Side-chain edits to a minibinder for a WXG100 protein

The target is a WXG100 family type VII secretion target from Clostridia.

Target sequence: MASYKSISITFGNALAQAQKLESSAEQMRNASQKLESIEESLRSEWEGESASLYLQKCDALKQKLEKTAGDLVQIAAVIRKSAKSYRDAEIKALQAIATKGKG

Starting binder sequence: LKEVERRYRELTRRAEAILRASGDAFPRDYRVLVKLIELAEVMVDLARKTDDPIIRQAAEDVARVHLRIGEAFAEDLERRARAAN

This is the structural model for those sequences.
């Protein structure tokens, strides 16, 4: 069983993990936007089958970055929700012990 | 990450040297090379900024792809510049 201080530290660590995932997602989306801008410029200047194939692979990577970013945001949301549920449950358990001890 | 940062900086210097040696003889090809370097830079920047080792490794792997293509393009451009002399 945890103390209120221990519950607070565990909850804070979970929130920090969620924030790191959200930050990573933002970084990946920013990179995807930069890749798109450069690729569009390159498409107008670099011609041929090799350029077309390379840019097609670049587009696939960009799409994967965007999908992964979305997945990270979703995971962060699950972490935040789960951490809140566990914190609330542990606090209720501590309150139940405190109430039972009043006798 | 040191490897891709080093290669990025070296390819950038190589592009600058091509411009100095060739002037504006191959303007479209030089612009393509710069954009290939910029694609690598995006991934190097992501690798530097991320705290996630899985994302860092992926960004480094993609940076290597862009650097390999840019390095091959630079080598080809250097050969064509020499042949024009």
């Amino acid at each position: 069983m945890a103390s209120y201080k221990s519950i607070s530290i565990t909850f804070g660590n979970a929130l920090a993990q969620a924030q790191k995932l959200e930050s990573s997602a933002e970084q990946m989306r920013n990179a995807s936007q930069k890749l798109e801008s450069i690729e569009e410029s390159l498409r107008s200047e670099w011609e041929g089958e090799s350029a077309s194939l390379y840019l097609q692979k670049c587009d696939a990577l960009k799409q994967k970055l965007e999908k992964t970013a979305g997945d990270l945001v979703q995971i962060a949301a699950v972490i935040r929700k789960s951490a809140k549920s566990y914190r609330d449950a542990e606090i209720k358990a501590l309150q139940a012990i405190a109430t039972k001890g009043k006798g | 990450l040191k490897e891709v940062e080093r290669r990025y900086r070296e390819l950038t210097r190589r592009a600058e040297a091509i411009l100095r040696a060739s002037g504006d003889a191959f303007p479209r090809d030089y612009r393509v090379l710069v954009k290939l370097i910029e694609l690598a830079e995006v991934m190097v920047d992501l690798a530097r900024k991320t705290d996630d080792p899985i994302i860092r490794q992926a960004a480094e792997d993609v940076a290597r792809v862009h650097l390999r293509i840019g390095e091959a393009f630079a080598e080809d451009l250097e050969r064509r510049a020499r042949a024009a002399n």

Every structure and outcome described here comes from computer prediction, not from laboratory measurement.

Round 1 tests p.Ile55Val in the binder's third helix, where Ile55 rests against target Met28 and Leu72. The edit seems to help predicted binding, so this variant becomes the parent, the design on which further edits are made. Val55 keeps Met28 and lets go of Leu72, while binder Val62 picks up target Leu65. A shorter side chain may let the helix settle more comfortably.

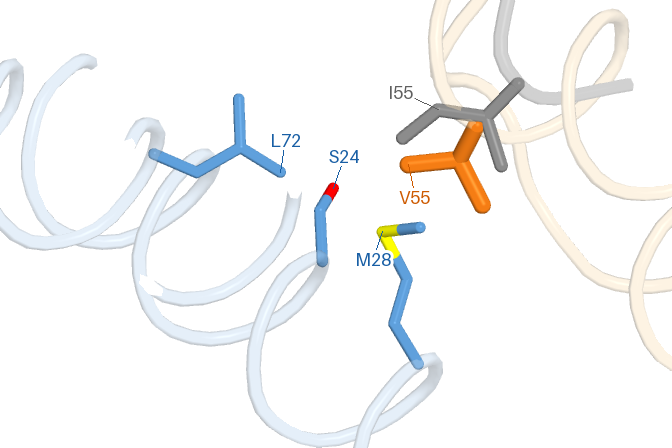
The p.Ile55Val edit, with the old side chain in gray, the new one in orange, and target Ser24, Met28 and Leu72 in blue. Throughout, dashed lines are the polar contacts of just the one model drawn; only those that persist from model to model count as bonds in the text.

Round 2 makes p.His66Met, further along that helix, where the histidine lies against target Tyr54 and hydrogen-bonds to it. With this edit, predicted binding appears greatly diminished, and the parent stays. Met66 touches target Leu35 instead, and binder Lys35 loses its salt bridge to target Glu45. The likely problem is that methionine cannot replace the histidine's polar link to the tyrosine.

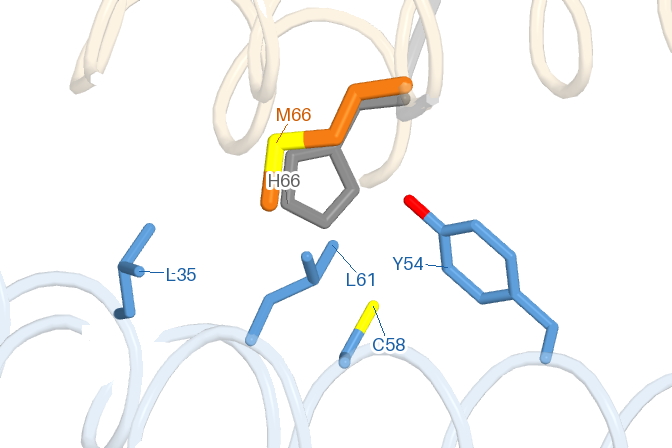
The p.His66Met edit beside target Leu35, Tyr54, Cys58 and Leu61.

Round 3 combines p.Val55Phe + p.His66Trp, replacing residues that touch target Met28 and Tyr54, respectively. When the pair is introduced, the modelled complex is far weaker, and neither edit is kept. Phe55 still meets Met28, and Trp66 lies against target Tyr54 and Cys58 without the hydrogen bond. Binder Lys35 also loses its polar links to target Ser41 and Glu45. The bulky rings may shift the binder, though their effects cannot be separated.

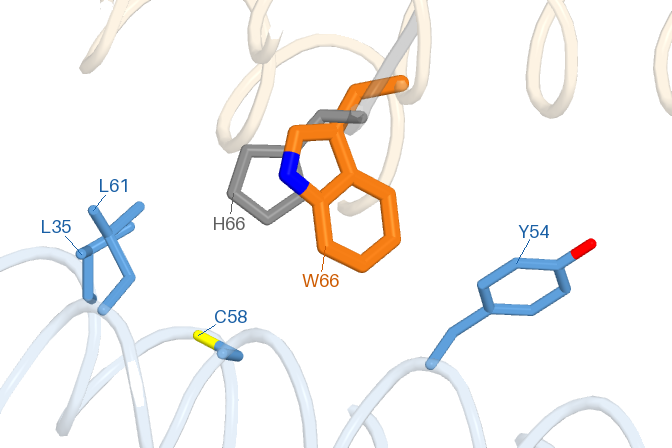
The p.His66Trp edit beside target Leu35, Tyr54, Cys58 and Leu61.

Round 4 moves to the second helix with p.Arg31Lys + p.Leu46Lys. Binder Arg31 forms a salt bridge with target Glu45, and binder Leu46 sits against target Gln27 and Met28. The predicted advantage goes to the parent by a wide margin. The variant cannot be placed reliably on the target, so its contacts are unknown. A shorter reach toward Glu45 or a charge beside the nonpolar Met28 could each be costly.

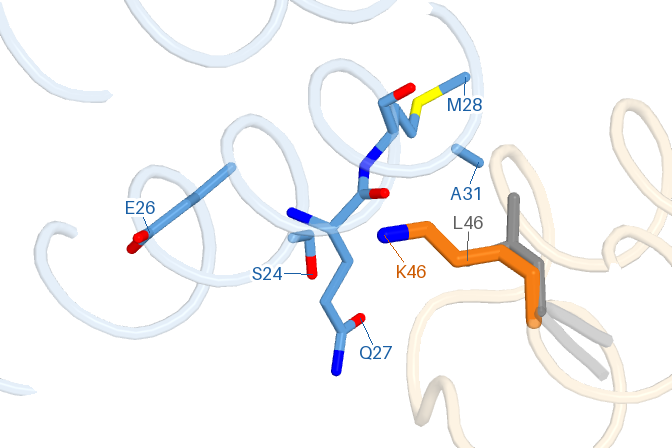
The p.Leu46Lys edit, overlaid on the parent's pose, near target Gln27, Met28 and Ala31.

Round 5 evaluates p.Leu39Tyr in the middle of the second helix, where the leucine nestles among target Leu35, Ile38, Glu39 and Tyr54. The result is expected to be a much looser binder and is dropped. No dependable arrangement of the complex emerges. Plausibly, a rigid ring with a polar tip is too much for this enclosed, mostly hydrophobic spot.

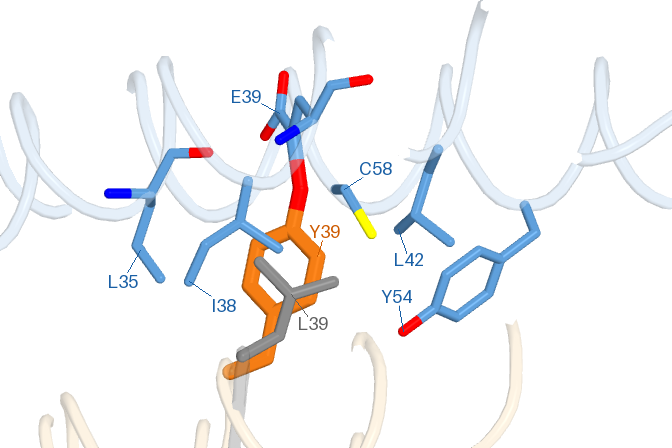
The p.Leu39Tyr edit among target Leu35, Ile38, Glu39 and Tyr54.

Round 6 pairs p.Leu39Met + p.Val62Leu, changing that same leucine and a third-helix valine that touches target Leu61 and Leu65. Predicted binding worsens sharply, so the parent stands. Met39 keeps target Leu35 and Ile38 but trades Glu39 and Tyr54 for Cys58, while Leu62 retains only Leu61. Binder Met43 loses Leu65 too. The packing seems disturbed, but this round alone cannot say which edit is responsible.

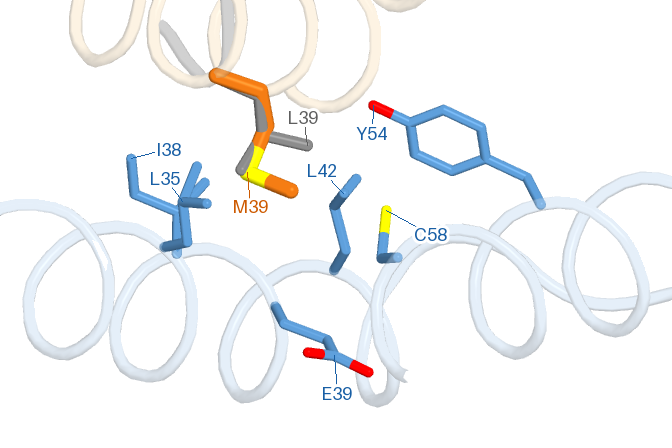
The p.Leu39Met edit among target Leu35, Ile38, Tyr54 and Cys58.

Round 7 tries p.Lys35Arg + p.Leu46Phe in the second helix. Binder Lys35 lies along target Ile38 and Leu42, hydrogen-bonds to Ser41 and pairs with Glu45, while binder Leu46 touches target Gln27 and Met28. The combination seems to hurt predicted binding badly and is set aside. With no trustworthy placement there are no contacts to read, although both replacements are larger and might crowd their sites.

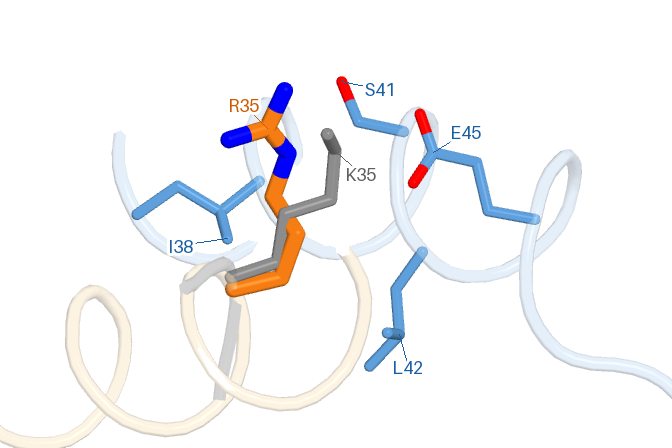
The p.Lys35Arg edit near target Ile38, Ser41, Leu42 and Glu45.

Round 8 brings p.Asp52His + p.Phe73Ile. Asp52, in a binder loop, hydrogen-bonds to target Ser24, and Phe73, in the third helix, leans on target Trp46. In their presence, computed binding appears much reduced, and the parent is retained. The variant's position on the target is uncertain. Losing either the loop's hydrogen bond or the contact between aromatic rings might contribute.

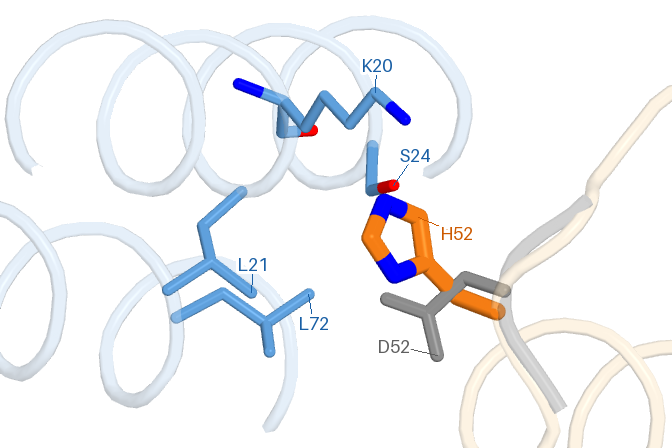
The p.Asp52His edit, overlaid on the parent's pose, near target Lys20, Leu21, Ser24 and Leu72.

Round 9 makes p.Ile69Trp in the third helix, where the isoleucine touches target Tyr54. With tryptophan introduced, the modelled complex is tighter, and this variant becomes the parent. Trp69 keeps Tyr54 and also reaches target Trp46, Ser50 and Leu53. There appears to be room here for a broad ring to cover surface that isoleucine leaves open.

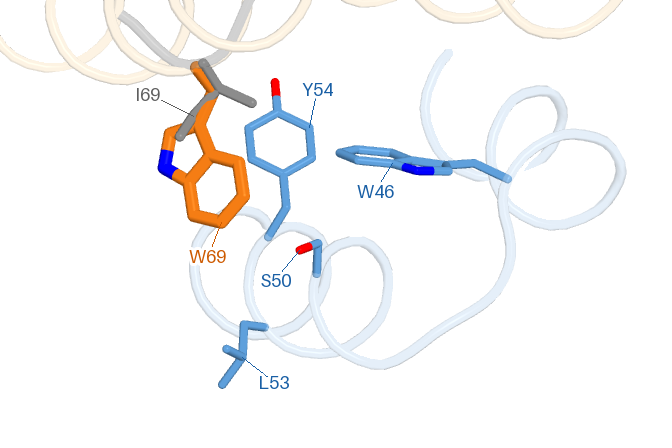
The p.Ile69Trp edit against target Trp46, Ser50, Leu53 and Tyr54.

Round 10 tests p.Ala58Met, at a third-helix alanine that only grazes target Met28 and Leu65. Against the parent, predicted binding is a tie, and the edit is not kept. Met58 reaches target Lys64, Leu65 and Thr68, but binder Val62 loses Leu65. The new packing may simply offset what it displaces.

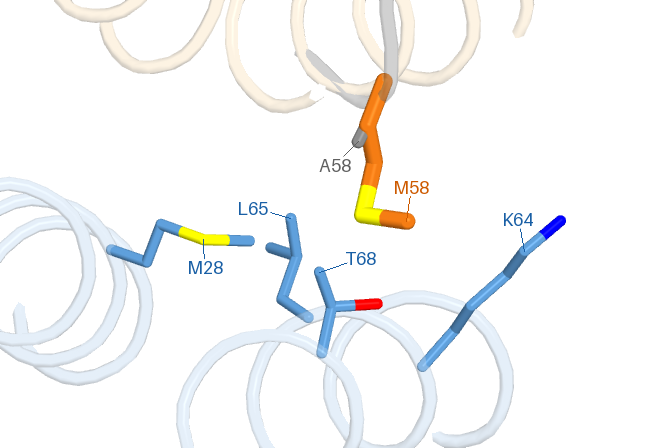
The p.Ala58Met edit near target Met28, Lys64, Leu65 and Thr68.

Round 11 evaluates p.Leu39Pro, at the leucine surrounded by target Leu35, Ile38, Glu39 and Tyr54. The variant is predicted to bind about as tightly as the parent, which stays. Pro39 keeps Leu35 and Ile38, while binder Leu36 gains target Trp46 and binder His66 gains target Leu61. Those gains may compensate, and the site seems to accept a compact residue more readily than tyrosine. Proline usually strains a helix, however, so this tie deserves caution.

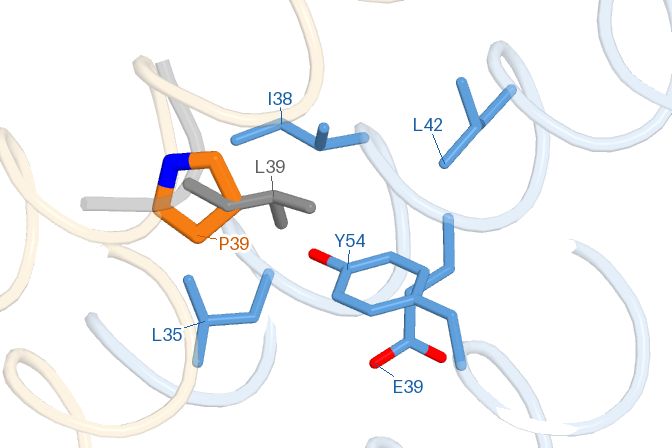
The p.Leu39Pro edit among target Leu35, Ile38, Glu39 and Tyr54.

Round 12 tries p.Trp69Tyr, at the ring that spans target Trp46, Ser50, Leu53 and Tyr54. Predicted binding holds, and the parent keeps its tryptophan. Tyr69 touches only Tyr54, just as isoleucine does, so the contacts do not explain the tie. An aromatic ring here may matter more than how far it extends.

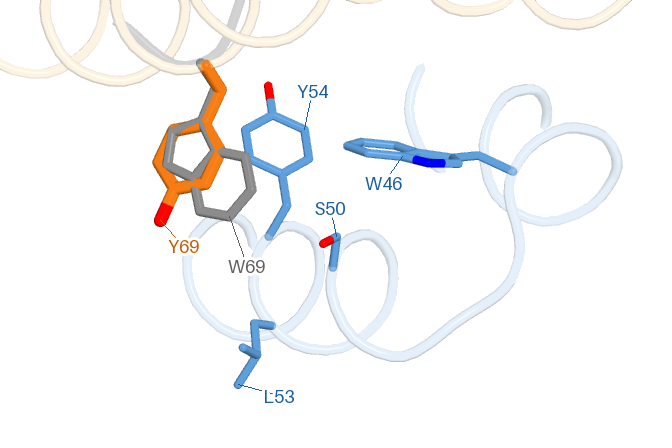
The p.Trp69Tyr edit against target Trp46, Ser50, Leu53 and Tyr54.

Round 13 makes p.Arg28Lys early in the second helix, where the arginine rests against target Glu45. The swap seems not to matter for predicted binding and is not carried forward. Lys28 makes the same contact, suggesting that either long, positive side chain suits this acidic neighbor.

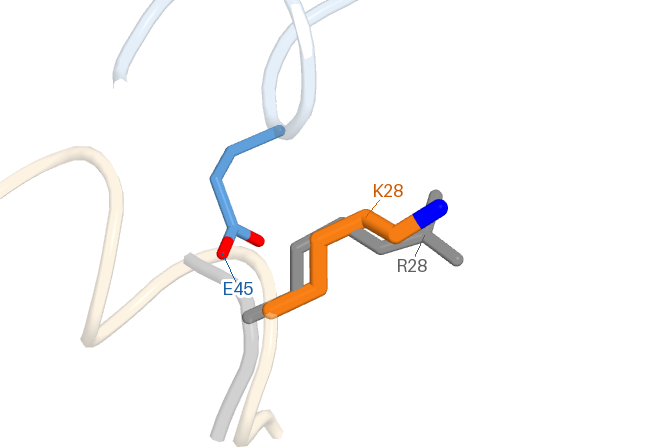
The p.Arg28Lys edit next to target Glu45.

Round 14 tests p.His66Phe, at the histidine that hydrogen-bonds to target Tyr54. With phenylalanine present, modelled binding appears severely diminished, and the parent stays. Phe66 contacts target Leu35, Cys58 and Leu61 instead of Tyr54, and binder Leu39 also loses that tyrosine. Every replacement tried at position 66 gives up the hydrogen bond, which suggests that neither hydrophobic bulk nor a ring can stand in for it.

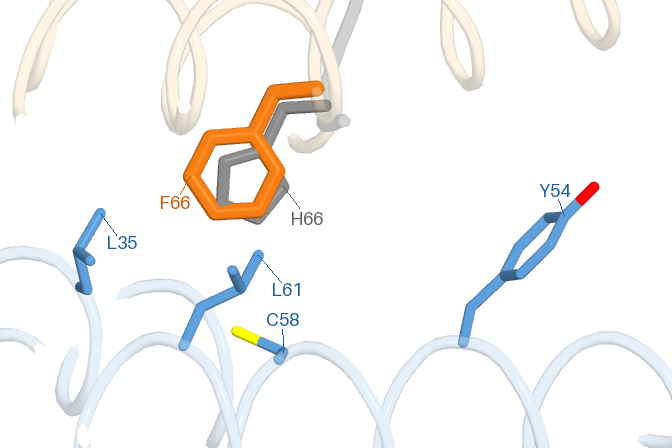
The p.His66Phe edit beside target Leu35, Tyr54, Cys58 and Leu61.

Round 15 takes p.Val62Leu alone, at the valine touching target Leu61 and Leu65. When it is introduced, the predicted complex is far weaker, so valine remains. Leu62 again keeps Leu61 and loses Leu65, despite being larger. Valine's compact, branched shape probably fits better, and this edit could be enough to account for round 6.

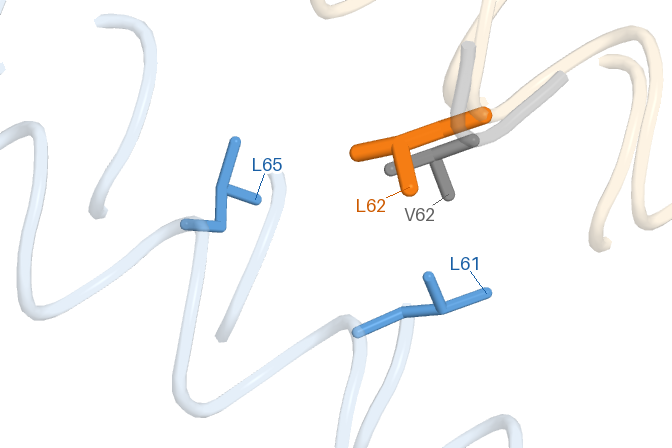
The p.Val62Leu edit against target Leu61 and Leu65.

Round 16 combines p.Val55His + p.Val62Trp, at valines that touch target Met28 and the Leu61 and Leu65 pair, respectively. The predicted advantage lies with the parent. His55 reaches target Met28, Thr68 and Leu72, but Trp62 holds only Leu61, and binder Val65 loses target Lys57 and Leu61. Bulk at position 62 may again be the trouble, though the histidine's share is unknown.

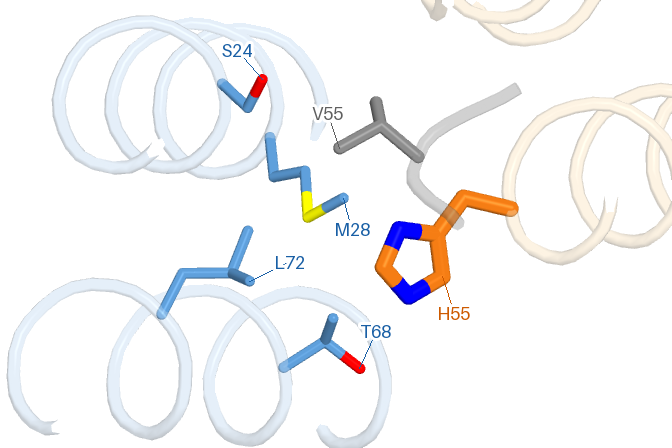
The p.Val55His edit near target Ser24, Met28, Thr68 and Leu72.

Round 17 evaluates p.Val32Ile in the second helix, where the valine meets target Leu42, Glu45 and Trp46. The variant is expected to bind about as tightly as the parent and is not adopted. Ile32 touches the same residues, while binder Arg28 slips off Glu45. The extra carbon seems to fit without adding anything useful.

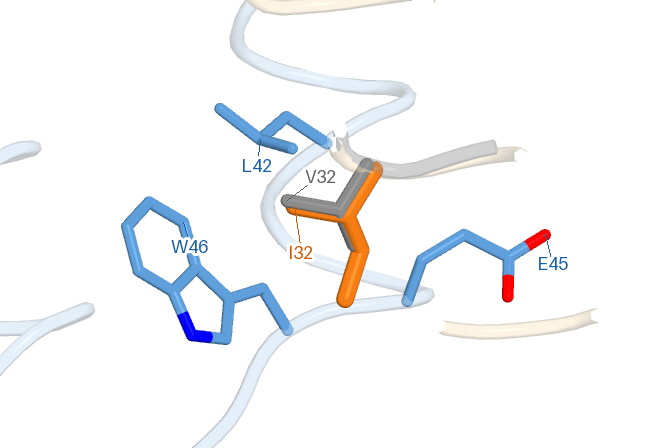
The p.Val32Ile edit beside target Leu42, Glu45 and Trp46.

Round 18 pairs p.Leu36Met + p.Asp52Asn. In the parent, second-helix Leu36 touches target Tyr54, and loop residue Asp52 touches target Ser24. Predicted binding improves, and both edits are kept. Met36 spans target Trp46 and Tyr54, while Asn52 only brushes target Leu21, Ser24 and Leu72. Binder Trp69 gives up target Trp46 and Ser50. Flexible methionine may fit well between the aromatic rings, or removing the loop's charge may help, but neither edit is tested alone.

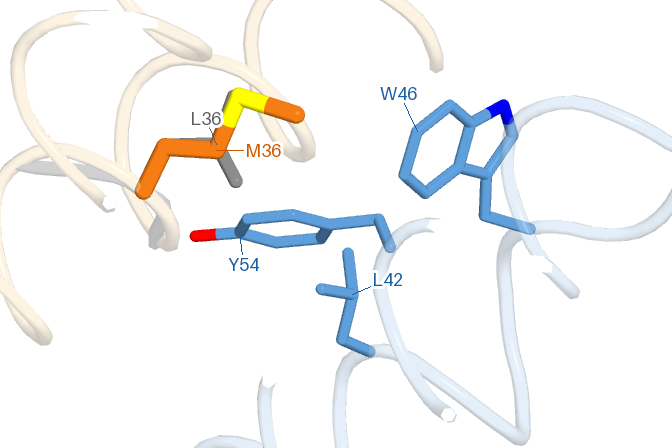
The p.Leu36Met edit near target Leu42, Trp46 and Tyr54.

The best design overall is the round 18 variant, carrying p.Leu36Met + p.Asp52Asn + p.Ile55Val + p.Ile69Trp. Its predicted binding ranks far above that of the start, and its interface is modelled with confidence.

Final binder sequence: LKEVERRYRELTRRAEAILRASGDAFPRDYRVLVKMIELAEVMVDLARKTDNPIVRQAAEDVARVHLRWGEAFAEDLERRARAAN

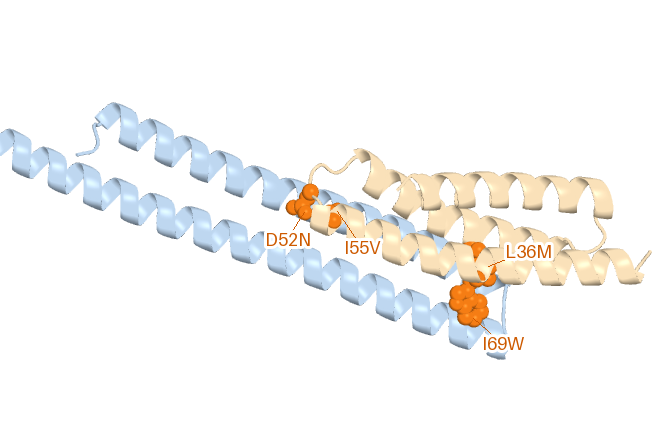
The whole final complex, with the target in pale blue, the binder in pale orange, and side chains that differ from the start as orange spheres.

Against this target, the predictions favor two binder helices presenting a closely fitted hydrophobic face with a few well-placed polar groups. The clearest preferences are histidine at binder position 66, hydrogen-bonded to target Tyr54, and valine at 62, against target Leu61 and Leu65. Valine also outranks isoleucine at 55, beside target Met28. Larger side chains are favored near target Trp46 and Tyr54, where position 69 takes tryptophan or tyrosine and the best design also places Met36 and Phe73.

Along the second helix, the favored design keeps nonpolar Leu39, Val42 and Met43 around target Leu35, and Leu46 against target Met28. Its positive Arg31 and Lys35 pair with target Glu45, although neither is tested by itself, and conservative swaps at binder positions 28 and 32 make little difference. The predictions argue against trading His66 for a hydrophobic residue, enlarging Val62 or putting tyrosine at 39. They favor added bulk only where the target appears to have room for it.